The surface this antibody covers is a patchwork of target loops, strands and helices, with aromatic and aliphatic side chains set among charged ones. It belongs to TsaE from Bacteroidota, the ATPase subunit of the tRNA threonylcarbamoyltransferase complex.

Target sequence: MNFRAPDLPAMEEVAKQLIDLLPDDGIIVVEGEMGAGKTTLITQLCAALGVEDKVSSPTFSLVNEYRTSDDDLIFHFDLYRLEDPEEALDFGIEEYFDQGARCFIEWADRLGSYLPETHYVISIEDQEGTRSITFTKNQ

Starting antibody Fv: VH: QVQLQQPGTELVNPGASLKMSCKTSGYIISLFSQHWVKQTPGQGLEWIGAILNLVDYLSYSQKFKGKATLTTDTSSSTAYMQLSSLTSEDSAVYYCARLDIQAFPYWGQGTSVTVSS VL: QIVLTQSPSSLAVSVGEKVTLSCKSSQSLYSEGYDGNHLAWYQQKSGRSPKLLLHWASTRGSGVPDRFTGSGSGTDFTLTISSVKAEDLAVYYCQQMIDDVVTFGGGTKLEIK

The predicted pose of the binder on its target:
């Protein structure tokens, strides 16, 4: 499925539609080039789920934890700094994937083959100020 | 539940070294940076340093370089800080804290260190 | 290194009064990439660990009452307590984290008359 967001109000509407397509838990890979709007989209997805915290890419950590208005957990990963995916697996990162929470993952390619095969992909591209957003399920 | 547990008190001799622990639960210690903070009466909070083990990252405040050494043991979910060459100026409460969202929402209860003369 | 200067160093107020605490940074804490200021506020009661009140200058942490609000940008930041309660007796600290280096302000001691 494809979406276009020329401004922030359009991004908010796309996020609401995406939440309706996503399950209550699982892995949501958000991919795009640096500056494409990955964190902005994650912010709008979290807002649609009732998160009141300021959503930002984790700084000086690999993950942030948010709570929805229904007291559900969301894990927001930024794996940009991850160099060795085997170390993340050895430390048990998959425990977060199995907790029954939504996991939004930026830079998920850093996990390589350790990324679970069942996940959703949201791709965002900046096309001269308009965001092109693509949603797919990876089987 | 995220919890950070520290021993309550340590009494040590001048010139000794002290390795104090911060036992964590409710999260994977290697995914969050572990921070240490010193508090002396009347001087407020002083950041000592941080460790993010999964990416081999260590950062120290300039004041504590050569004084503090930070490590983690992921198998026991425990962060450690070693203070060397203790003096009376090292008598303080030492906190461990977990970074999240550009801040410290989770703190240990603190270890009160007294360096007796 | 970034220096945070808090003022006043202490004050005493009555229950129900409005309190405004200042934190000034030697350098801008604004990040254009994140569109936010890297500043947090903490409350510390005697014998207790610090408690996060606000992060990103103005976002309340979990369970923090509405009477605590944060404002400011760049170098000048304010913590406001709209109607002080007896339980607000504490020292208040600001904290910054630019370039993965953390500093705290010197603190403001709030006393209740």
């Amino acid at each position: 499925m494809n979406f276009r967001a020329p401004d922030l109000p359009a991004m908010e509407e796309v996020a609401k539609q995406l939440i309706d397509l996503l399950p209550d838990d699982g892995i949501i890979v958000v991919e795009g080039e640096m500056g494409a709007g990955k964190t902005t989209l994650i912010t709008q997805l979290c807002a649609a789920l009732g998160v009141e915290d300021k959503v930002s890419s984790p700084t000086f950590s690999l993950v942030n934890e948010y709570r929805t208005s229904d007291d559900d957990l969301i894990f927001h990963f930024d794996l940009y700094r991850l160099e060795d995916p085997e170390e993340a697996l050895d430390f048990g990162i998959e425990e977060y994937f199995d907790q029954g929470a939504r996991c939004f993952i930026e830079w998920a390619d850093r996990l390589g083959s350790y990324l679970p095969e069942t996940h959703y992909v949201i791709s965002i591209e900046d096309q001269e100020g308009t965001r092109s957003i693509t949603f797919t399920k990876n089987q | 539940q995220v919890q950070l547990q520290q021993p309550g008190t340590e009494l040590v001799n001048p010139g000794a070294s002290l390795k104090m622990s911060c036992k964590t639960s409710g999260y994977i210690i290697s995914l969050f940076s572990q921070h240490w903070v010193k508090q002396t009466p009347g001087q407020g909070l002083e950041w000592i340093g941080a460790i993010l083990n999964l990416v081999d990252y260590l950062s120290y405040s300039q004041k504590f370089k050569g004084k503090a050494t930070l490590t983690t043991d992921t198998s026991s979910s425990t962060a450690y800080m070693q203070l060397s060459s203790l003096t009376s100026e090292d008598s303080a409460v030492y906190y461990c804290a977990r970074l999240d969202i550009q801040a410290f929402p989770y703190w240990g209860q603190g270890t009160s260190v007294t360096v007796s003369s | 290194q970034i220096v945070l200067t808090q003022s006043p160093s202490s004050l005493a107020v009555s229950v129900g009064e409005k309190v405004t605490l200042s934190c000034k940074s030697s350098q801008s804490l604004y990040s254009e990439g994140y569109d936010g200021n890297h500043l947090a506020w903490y409350q510390q009661k005697s014998g207790r660990s610090p408690k996060l009140l606000l992060h990103w200058a103005s976002t309340r942490g979990s369970g923090v009452p509405d009477r605590f609000t944060g404002s400011g940008s760049g170098t000048d930041f304010t913590l406001t307590i709209s109607s002080v309660k007896a339980e607000d007796l504490a020292v208040y600290y600001c904290q910054q984290m630019i370039d993965d280096v953390v500093t705290f302000g010197g603190g403001t001691k709030l006393e209740i008359k």

HC and LC mark the binder's heavy and light chains, each numbered sequentially. At the start, CDR-H1 lies across target Leu62, Phe91 and Tyr96, CDR-H3 meets the target strand from Asn64 to Tyr66, and both chains surround target Phe60.

Every structure, and every verdict on whether binding rises, falls or holds, is computed rather than measured. Each round starts from the best design so far, and its replacements are carried forward only if they improve on it.

## Round 1: Two tyrosines

Carrying HC Tyr57→Leu/LC Tyr34→Glu, the binder is predicted to bind better than the starting design. HC Leu57 rests against target Phe60 as the tyrosine did, so this contact does not require a ring. In CDR-L1, LC Tyr34 touched target Ser57, whereas LC Glu34 hydrogen-bonds through its backbone to target Lys54. Either replacement could account for the gain, and both are kept.

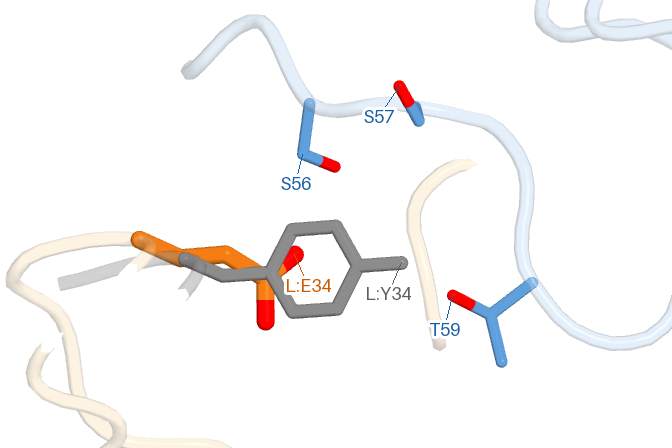
LC Tyr34→Glu, with the old side chain in gray, the new one in orange, and target Ser56, Ser57 and Thr59 in blue. Here and below, any dashes link polar atoms that lie close in one sampled model; the text follows the consensus of the predictions, so the two can differ.

## Round 2: Two leucines and a tryptophan

Following HC Leu31→Ile/HC Leu52→Asp/LC Trp56→Lys, the complex is predicted to be far less stable. Previously, HC Leu31 paired its backbone with target Leu62 and nestled against target Ile93 and Tyr96. HC Leu52 touched target Ser61, and LC Trp56 lay against target Lys54 and Ser56. The variant cannot be placed reliably, so its contacts are unknown, but turning hydrophobic contact residues into charged ones is a plausible cost.

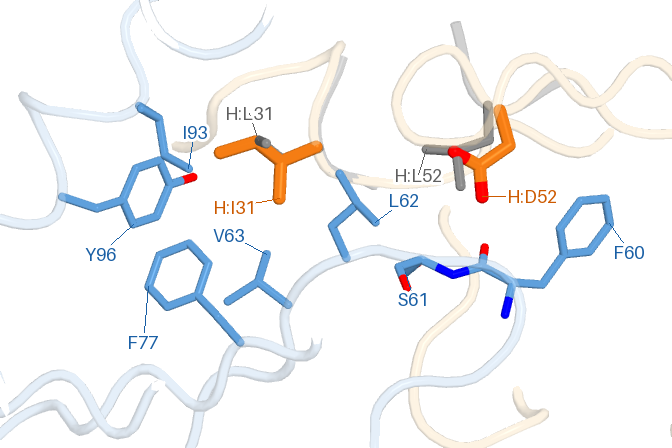
HC Leu31→Ile/HC Leu52→Asp, laid onto the earlier design's pose, with target Phe60, Ser61, Leu62, Ile93 and Tyr96.

## Round 3: Aromatics in CDR-H1 and CDR-H3

The variant HC Tyr27→Asn/HC Phe32→Tyr/HC Tyr106→Phe shows a loss in predicted affinity. HC Phe32 sat against target Val63, Glu65 and Tyr96, while HC Tyr27 only grazed target Tyr96 and HC Tyr106 only grazed target Glu65. With no dependable model of the new complex, the contacts do not explain the loss.

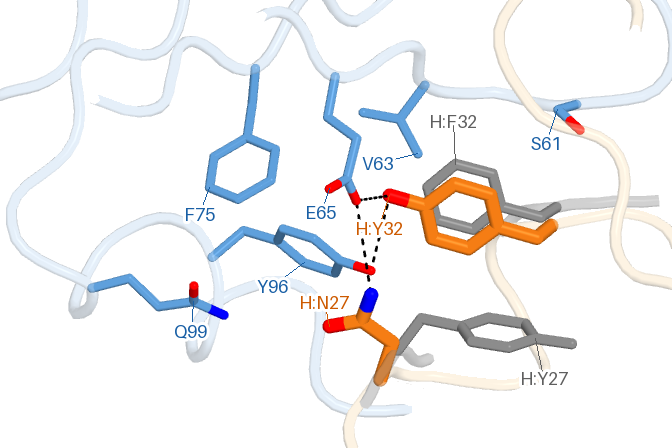
HC Phe32→Tyr/HC Tyr27→Asn near target Val63, Glu65 and Tyr96.

## Round 4: A hydroxyl, a sulfur and an acid

If the binder is given HC Phe32→Tyr/HC Leu99→Met/LC Trp56→Glu, it is expected to bind about as well as the best design so far. HC Tyr32 keeps the ring's contacts and adds hydrogen bonds to target Glu65 and Tyr96. HC Met99 takes over the leucine's contact with target Phe60, and LC Glu56 stays against target Lys54 but leaves target Ser56.

Gains and losses may cancel, and nothing is kept. Since tyrosine can fit at HC 32, the previous round's loss may have come from the other replacements.

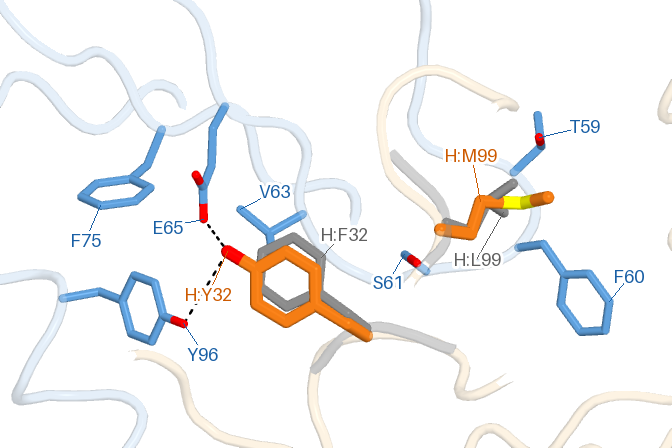
HC Phe32→Tyr/HC Leu99→Met with target Phe60, Val63, Glu65 and Tyr96.

## Round 5: Two rings and a lysine

In the prediction, HC Ser30→Phe/HC Leu54→Tyr/HC Leu99→Lys makes the antibody bind far worse. HC Ser30 touched target Phe91, HC Leu99 touched target Phe60, and HC Leu54 fitted among target Leu62, Leu82, Glu87, Ala88 and Phe91. No trustworthy arrangement emerges for the variant. The new rings may crowd the space around target Phe91, though their effect cannot be separated from the lysine's.

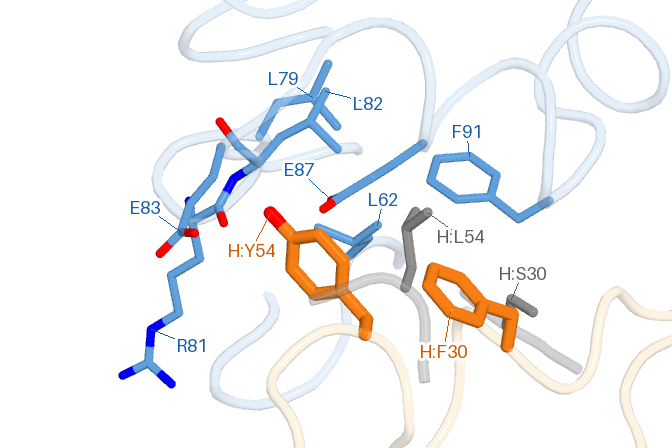
HC Leu54→Tyr/HC Ser30→Phe beside target Leu62, Leu82, Glu87 and Phe91.

## Round 6: Larger side chains in three loops

With HC Ser33→Gln/HC Leu99→Trp/LC Thr59→Glu, the binder is predicted to bind far worse than the best design so far. HC Ser33 hydrogen-bonded to target Ser61 and the backbone of target Phe60, a residue that HC Leu99 also touched. LC Thr59 merely skimmed target Glu52, Asp53 and Lys54. The new binding geometry is uncertain. Extra bulk around target Phe60 is one possible cause, and an acid near the target's own acids is another.

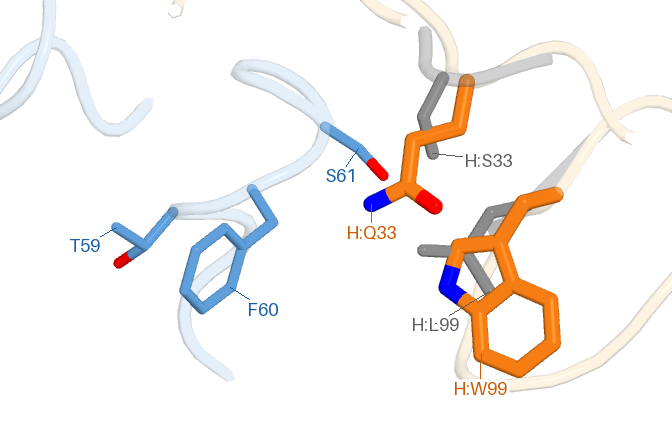
HC Ser33→Gln/HC Leu99→Trp with target Thr59, Phe60 and Ser61.

## Round 7: Two positions in CDR-H1

After HC Ser30→Tyr/HC Phe32→Arg, the computed complex is far less stable. The serine lay against target Phe91 and the phenylalanine against target Val63, Glu65 and Tyr96, but their successors cannot be located with confidence. Although arginine could pair with the glutamate, it may substitute poorly for a ring between hydrophobic neighbours. As in round 5, an aromatic residue at HC 30 accompanies a large loss, suggesting limited room there.

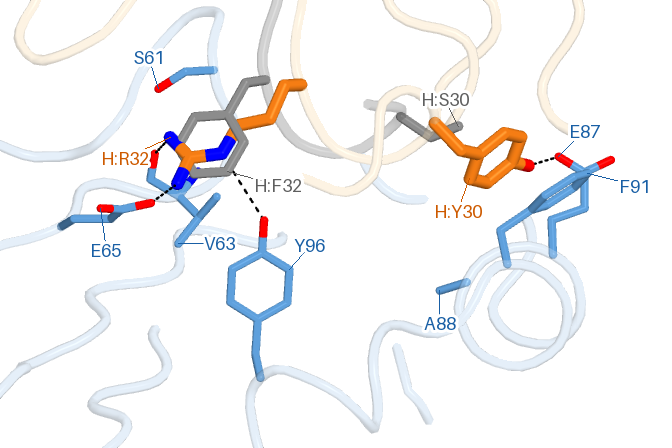
HC Phe32→Arg/HC Ser30→Tyr near target Val63, Glu65, Phe91 and Tyr96.

## Round 8: Polar residues in CDR-H2

For HC Leu52→Ser/HC Leu57→Glu, predicted affinity falls steeply. HC Leu52 contacted target Ser61, and HC Leu57 contacted target Phe60. The variant's placement is unresolved, but a short hydroxyl and a carboxylate would probably shield this target loop from water less well than the leucines do.

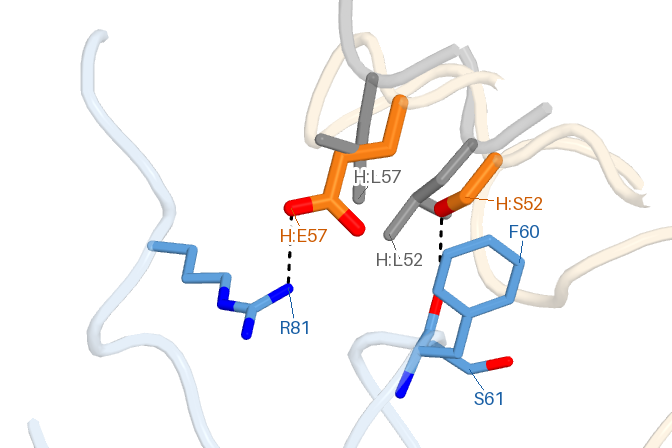
HC Leu57→Glu/HC Leu52→Ser beside target Phe60, Ser61 and Arg81.

## Round 9: Smaller side chains in two loops

Given HC Ser30→Gly/HC Ser33→Gly/HC Asn53→Ser, the binder is expected to bind far better. HC Gly33 gives up the serine's side-chain hydrogen bonds, keeps its backbone bond to target Ser61, and now bonds backbone to backbone with target Phe60. At target Phe91, HC Gly30 makes lighter contact than the serine did, while HC Ser53 makes fuller contact than the asparagine. Elsewhere, HC Ile101 settles against target Asn64 and HC His35 leaves target Phe60.

Glycine has no side chain and unusual backbone freedom, which may let CDR-H1 fit more closely. No single replacement can be credited, and all three are kept.

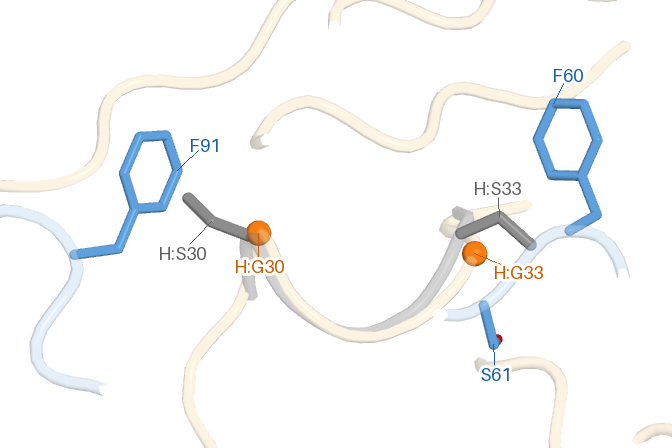
HC Ser33→Gly/HC Ser30→Gly with target Phe60, Ser61 and Phe91.

## Round 10: Beside two target phenylalanines

The pair HC Ser53→Ile/LC Asp100→Gly weakens predicted binding. HC Ile53 touches target Phe91 as the serine did. In CDR-L3, however, the aspartate's contact with target Phe60 dwindles to a graze, and HC Ala50 and HC Ser59 also lose that residue. A looser enclosure of target Phe60 is a reasonable explanation, though the isoleucine may contribute.

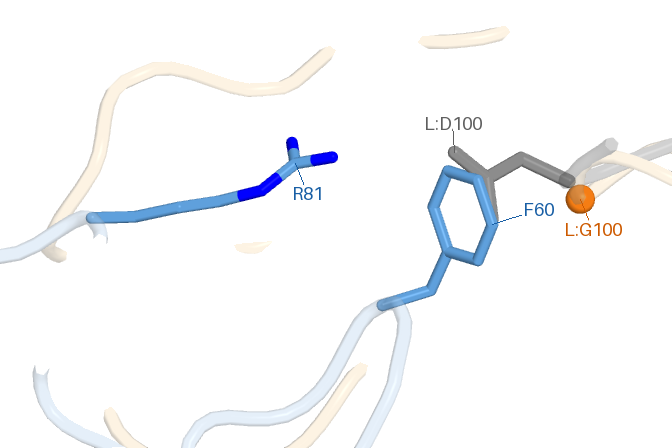
LC Asp100→Gly near target Phe60 and Arg81.

## Round 11: Aliphatic exchanges and a lysine

Carrying HC Ile51→Val/HC Val55→Leu/HC Leu99→Lys, the binder is predicted to bind much like the best design so far. HC 51 still only brushes target Phe60, and HC 55 still meets target Leu62 and Arg81. HC Lys99 trades the leucine's contact with target Phe60 for hydrogen bonds to the side chain and backbone of target Thr59. LC Asp100 also bonds to that threonine, while HC Leu31 loses its packing against target Leu62.

The polar gains may offset the lost packing, and nothing is kept. Lysine is tolerated at HC 99, at least in this setting.

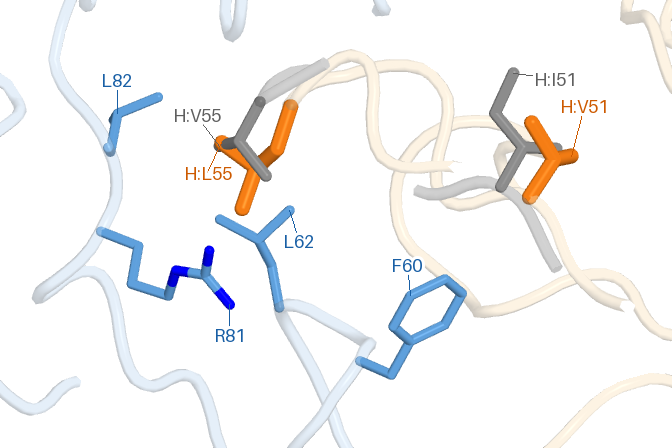
HC Val55→Leu/HC Ile51→Val with target Phe60, Leu62, Arg81 and Leu82.

## Round 12: An amide and a charge reversal

Following HC Ser59→Asn/HC Arg98→Glu, the modelled complex is far less stable. HC Asn59 preserves the serine's contact with target Phe60. HC Arg98 formed a salt bridge with target Glu65, but the new glutamate finds no lasting partner, and HC Phe32 loses touch with target Glu65 too. HC Leu99 gains a backbone hydrogen bond to target Ser61. The charge reversal is the likelier cause, since it exchanges attraction for possible repulsion.

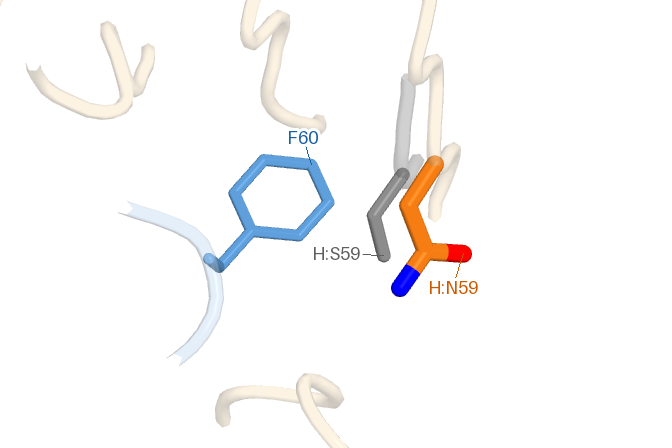
HC Ser59→Asn beside target Phe60.

## Round 13: Across CDR-H1 and CDR-H2

The variant HC Tyr27→Ser/HC Ile51→Leu/HC Leu52→Asn shows a large loss in predicted affinity. HC Ser27 turns a faint contact with target Tyr96 into a hydrogen bond, and HC 51 remains marginal. HC Asn52 stays against target Phe60 and bonds to its backbone, but loses the leucine's contact with target Ser61. Meanwhile, HC Gly33 loses its backbone bond to target Phe60, and HC Ser59 loses its packing there.

The asparagine may compete with the glycine for the target backbone. A new hydrogen bond need not help if it displaces an existing one.

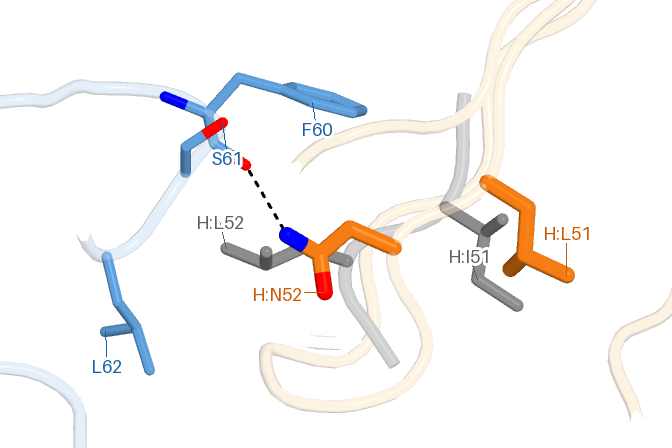
HC Leu52→Asn/HC Ile51→Leu with target Phe60, Ser61 and Leu62.

## Round 14: A serine and a longer acid

If the binder receives HC Leu54→Ser/LC Asp100→Glu, it is expected to bind worse. HC Leu54 reached target Leu62, Leu82, Glu87, Ala88 and Phe91, whereas serine reaches only the phenylalanine. LC Glu100 remains against target Phe60 and adds a salt bridge to target Arg81. That bridge apparently cannot make up for vacating a largely hydrophobic niche.

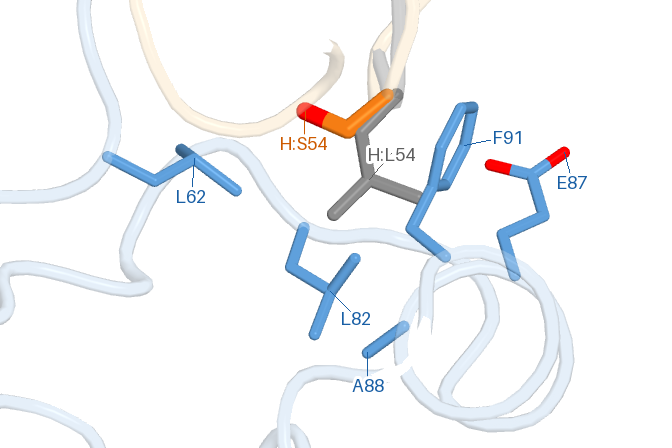
HC Leu54→Ser among target Leu62, Leu82, Glu87, Ala88 and Phe91.

## Round 15: A valine and an amide

Together, HC Ile28→Val/HC Asp100→Asn improve predicted binding. HC Val28 retains the isoleucine's contacts with target Phe91, Gly92 and Tyr96, including its backbone hydrogen bond, and adds target Glu95. HC Asp100 bonded to the backbone of target Glu65 while holding a negative charge near that acid. Neutral asparagine keeps the bond and also packs against the glutamate.

Relief of this repulsion plausibly helps, although the valine may share the credit. HC Gln102 and LC Glu34 lose hydrogen bonds to target Thr59 and Lys54 respectively, and LC His55 loses packing against target Asp53. Both replacements are kept.

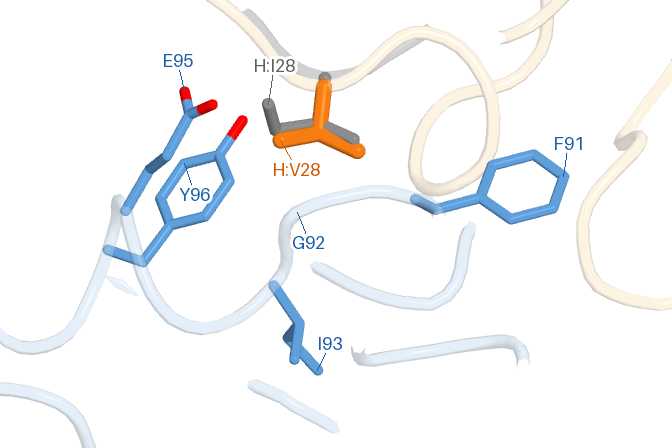
HC Ile28→Val beside target Phe91, Gly92, Glu95 and Tyr96.

## Round 16: Larger residues in CDR-H2

With HC Ala50→Arg/HC Val55→Tyr, the binder is predicted to bind about as well as the best design so far. HC Ala50 touched target Phe60, but the arginine makes no consistent contact. HC Tyr55 keeps target Leu62 and Arg81, and adds packing and a hydrogen bond at target Leu82, which HC Leu54 relinquishes. Around target Phe60, LC Met97 moves into contact while HC Leu52 moves out and the HC Gly33 bond disappears. Contacts seem mainly redistributed, and neither replacement is kept.

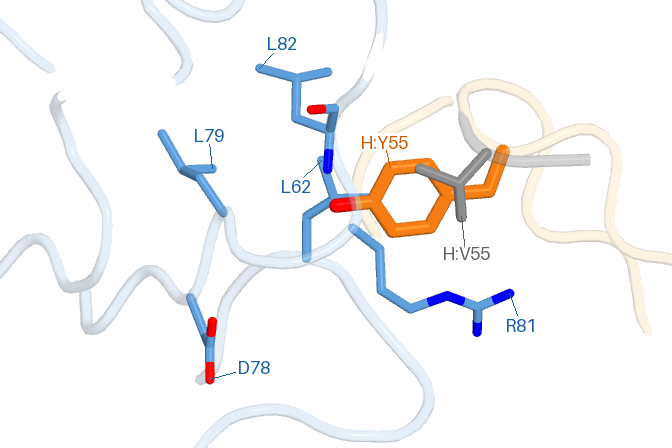
HC Val55→Tyr with target Leu62, Arg81 and Leu82.

## Round 17: Three cyclic side chains

After HC Leu57→Phe/HC Asn100→His/HC Ile101→Pro, the complex is predicted to be less stable. HC Leu57 lay against target Phe60 and Arg81, but the phenylalanine only grazes the arginine. HC His100 preserves the asparagine's interactions and adds target Asn64. HC Pro101 loses the isoleucine's packing against target Asn64 and Tyr66, along with its backbone hydrogen bond to the former, possibly because proline has no amide hydrogen to donate. The HC Gly33 bond to target Phe60 also goes, so the cost may be spread across several loops.

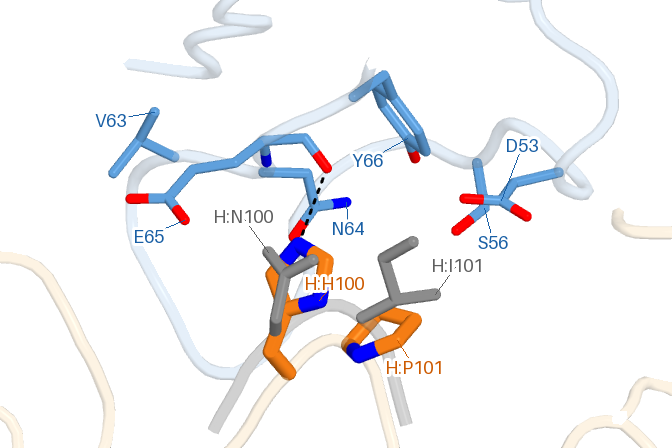
HC Ile101→Pro/HC Asn100→His near target Asn64, Glu65 and Tyr66.

## The resulting design

The best design overall comes from round 15 and is predicted to bind far better than the start. It carries HC Ile28→Val/HC Ser30→Gly/HC Ser33→Gly/HC Asn53→Ser/HC Tyr57→Leu/HC Asp100→Asn/LC Tyr34→Glu.

Final sequence: VH: QVQLQQPGTELVNPGASLKMSCKTSGYVIGLFGQHWVKQTPGQGLEWIGAILSLVDLLSYSQKFKGKATLTTDTSSSTAYMQLSSLTSEDSAVYYCARLNIQAFPYWGQGTSVTVSS VL: QIVLTQSPSSLAVSVGEKVTLSCKSSQSLYSEGEDGNHLAWYQQKSGRSPKLLLHWASTRGSGVPDRFTGSGSGTDFTLTISSVKAEDLAVYYCQQMIDDVVTFGGGTKLEIK

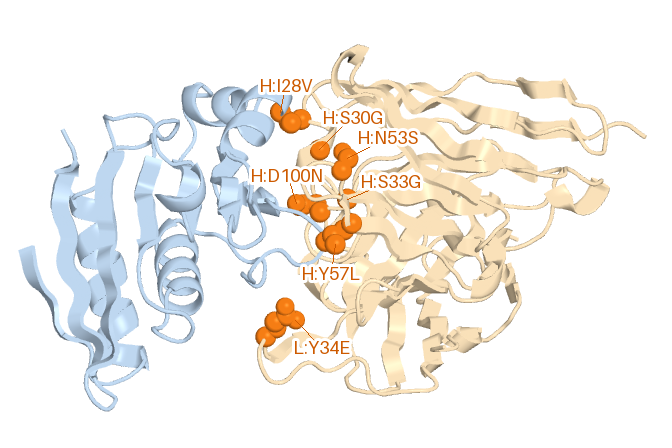
The whole final complex, with the target in pale blue, the binder in pale orange, and side chains that differ from the start as orange spheres.

Because the replacements come in groups, preferences at single positions remain inferences. Around target Phe60, the predictions favor a close, largely nonpolar enclosure: leucines at HC 52 and HC 57, glycine at HC 33 for backbone pairing, and a side chain at LC 100 that reaches the phenylalanine. HC 99 is more permissive, accommodating leucine, methionine or lysine.

Toward target Leu62, Phe91 and Tyr96, they favor leucines at HC 31 and HC 54, a compact aliphatic residue at HC 28, an aromatic ring at HC 32, and small residues at HC 30 and HC 53. Along the target strand bearing Glu65, they favor a positive charge at HC 98, a neutral hydrogen-bonding residue at HC 100, and a hydrophobic residue with a free backbone amide at HC 101.

The predictions argue against bulk at HC 30 or HC 33, polar residues at HC 52, serine or tyrosine at HC 54, proline at HC 101, and acids facing target Glu65.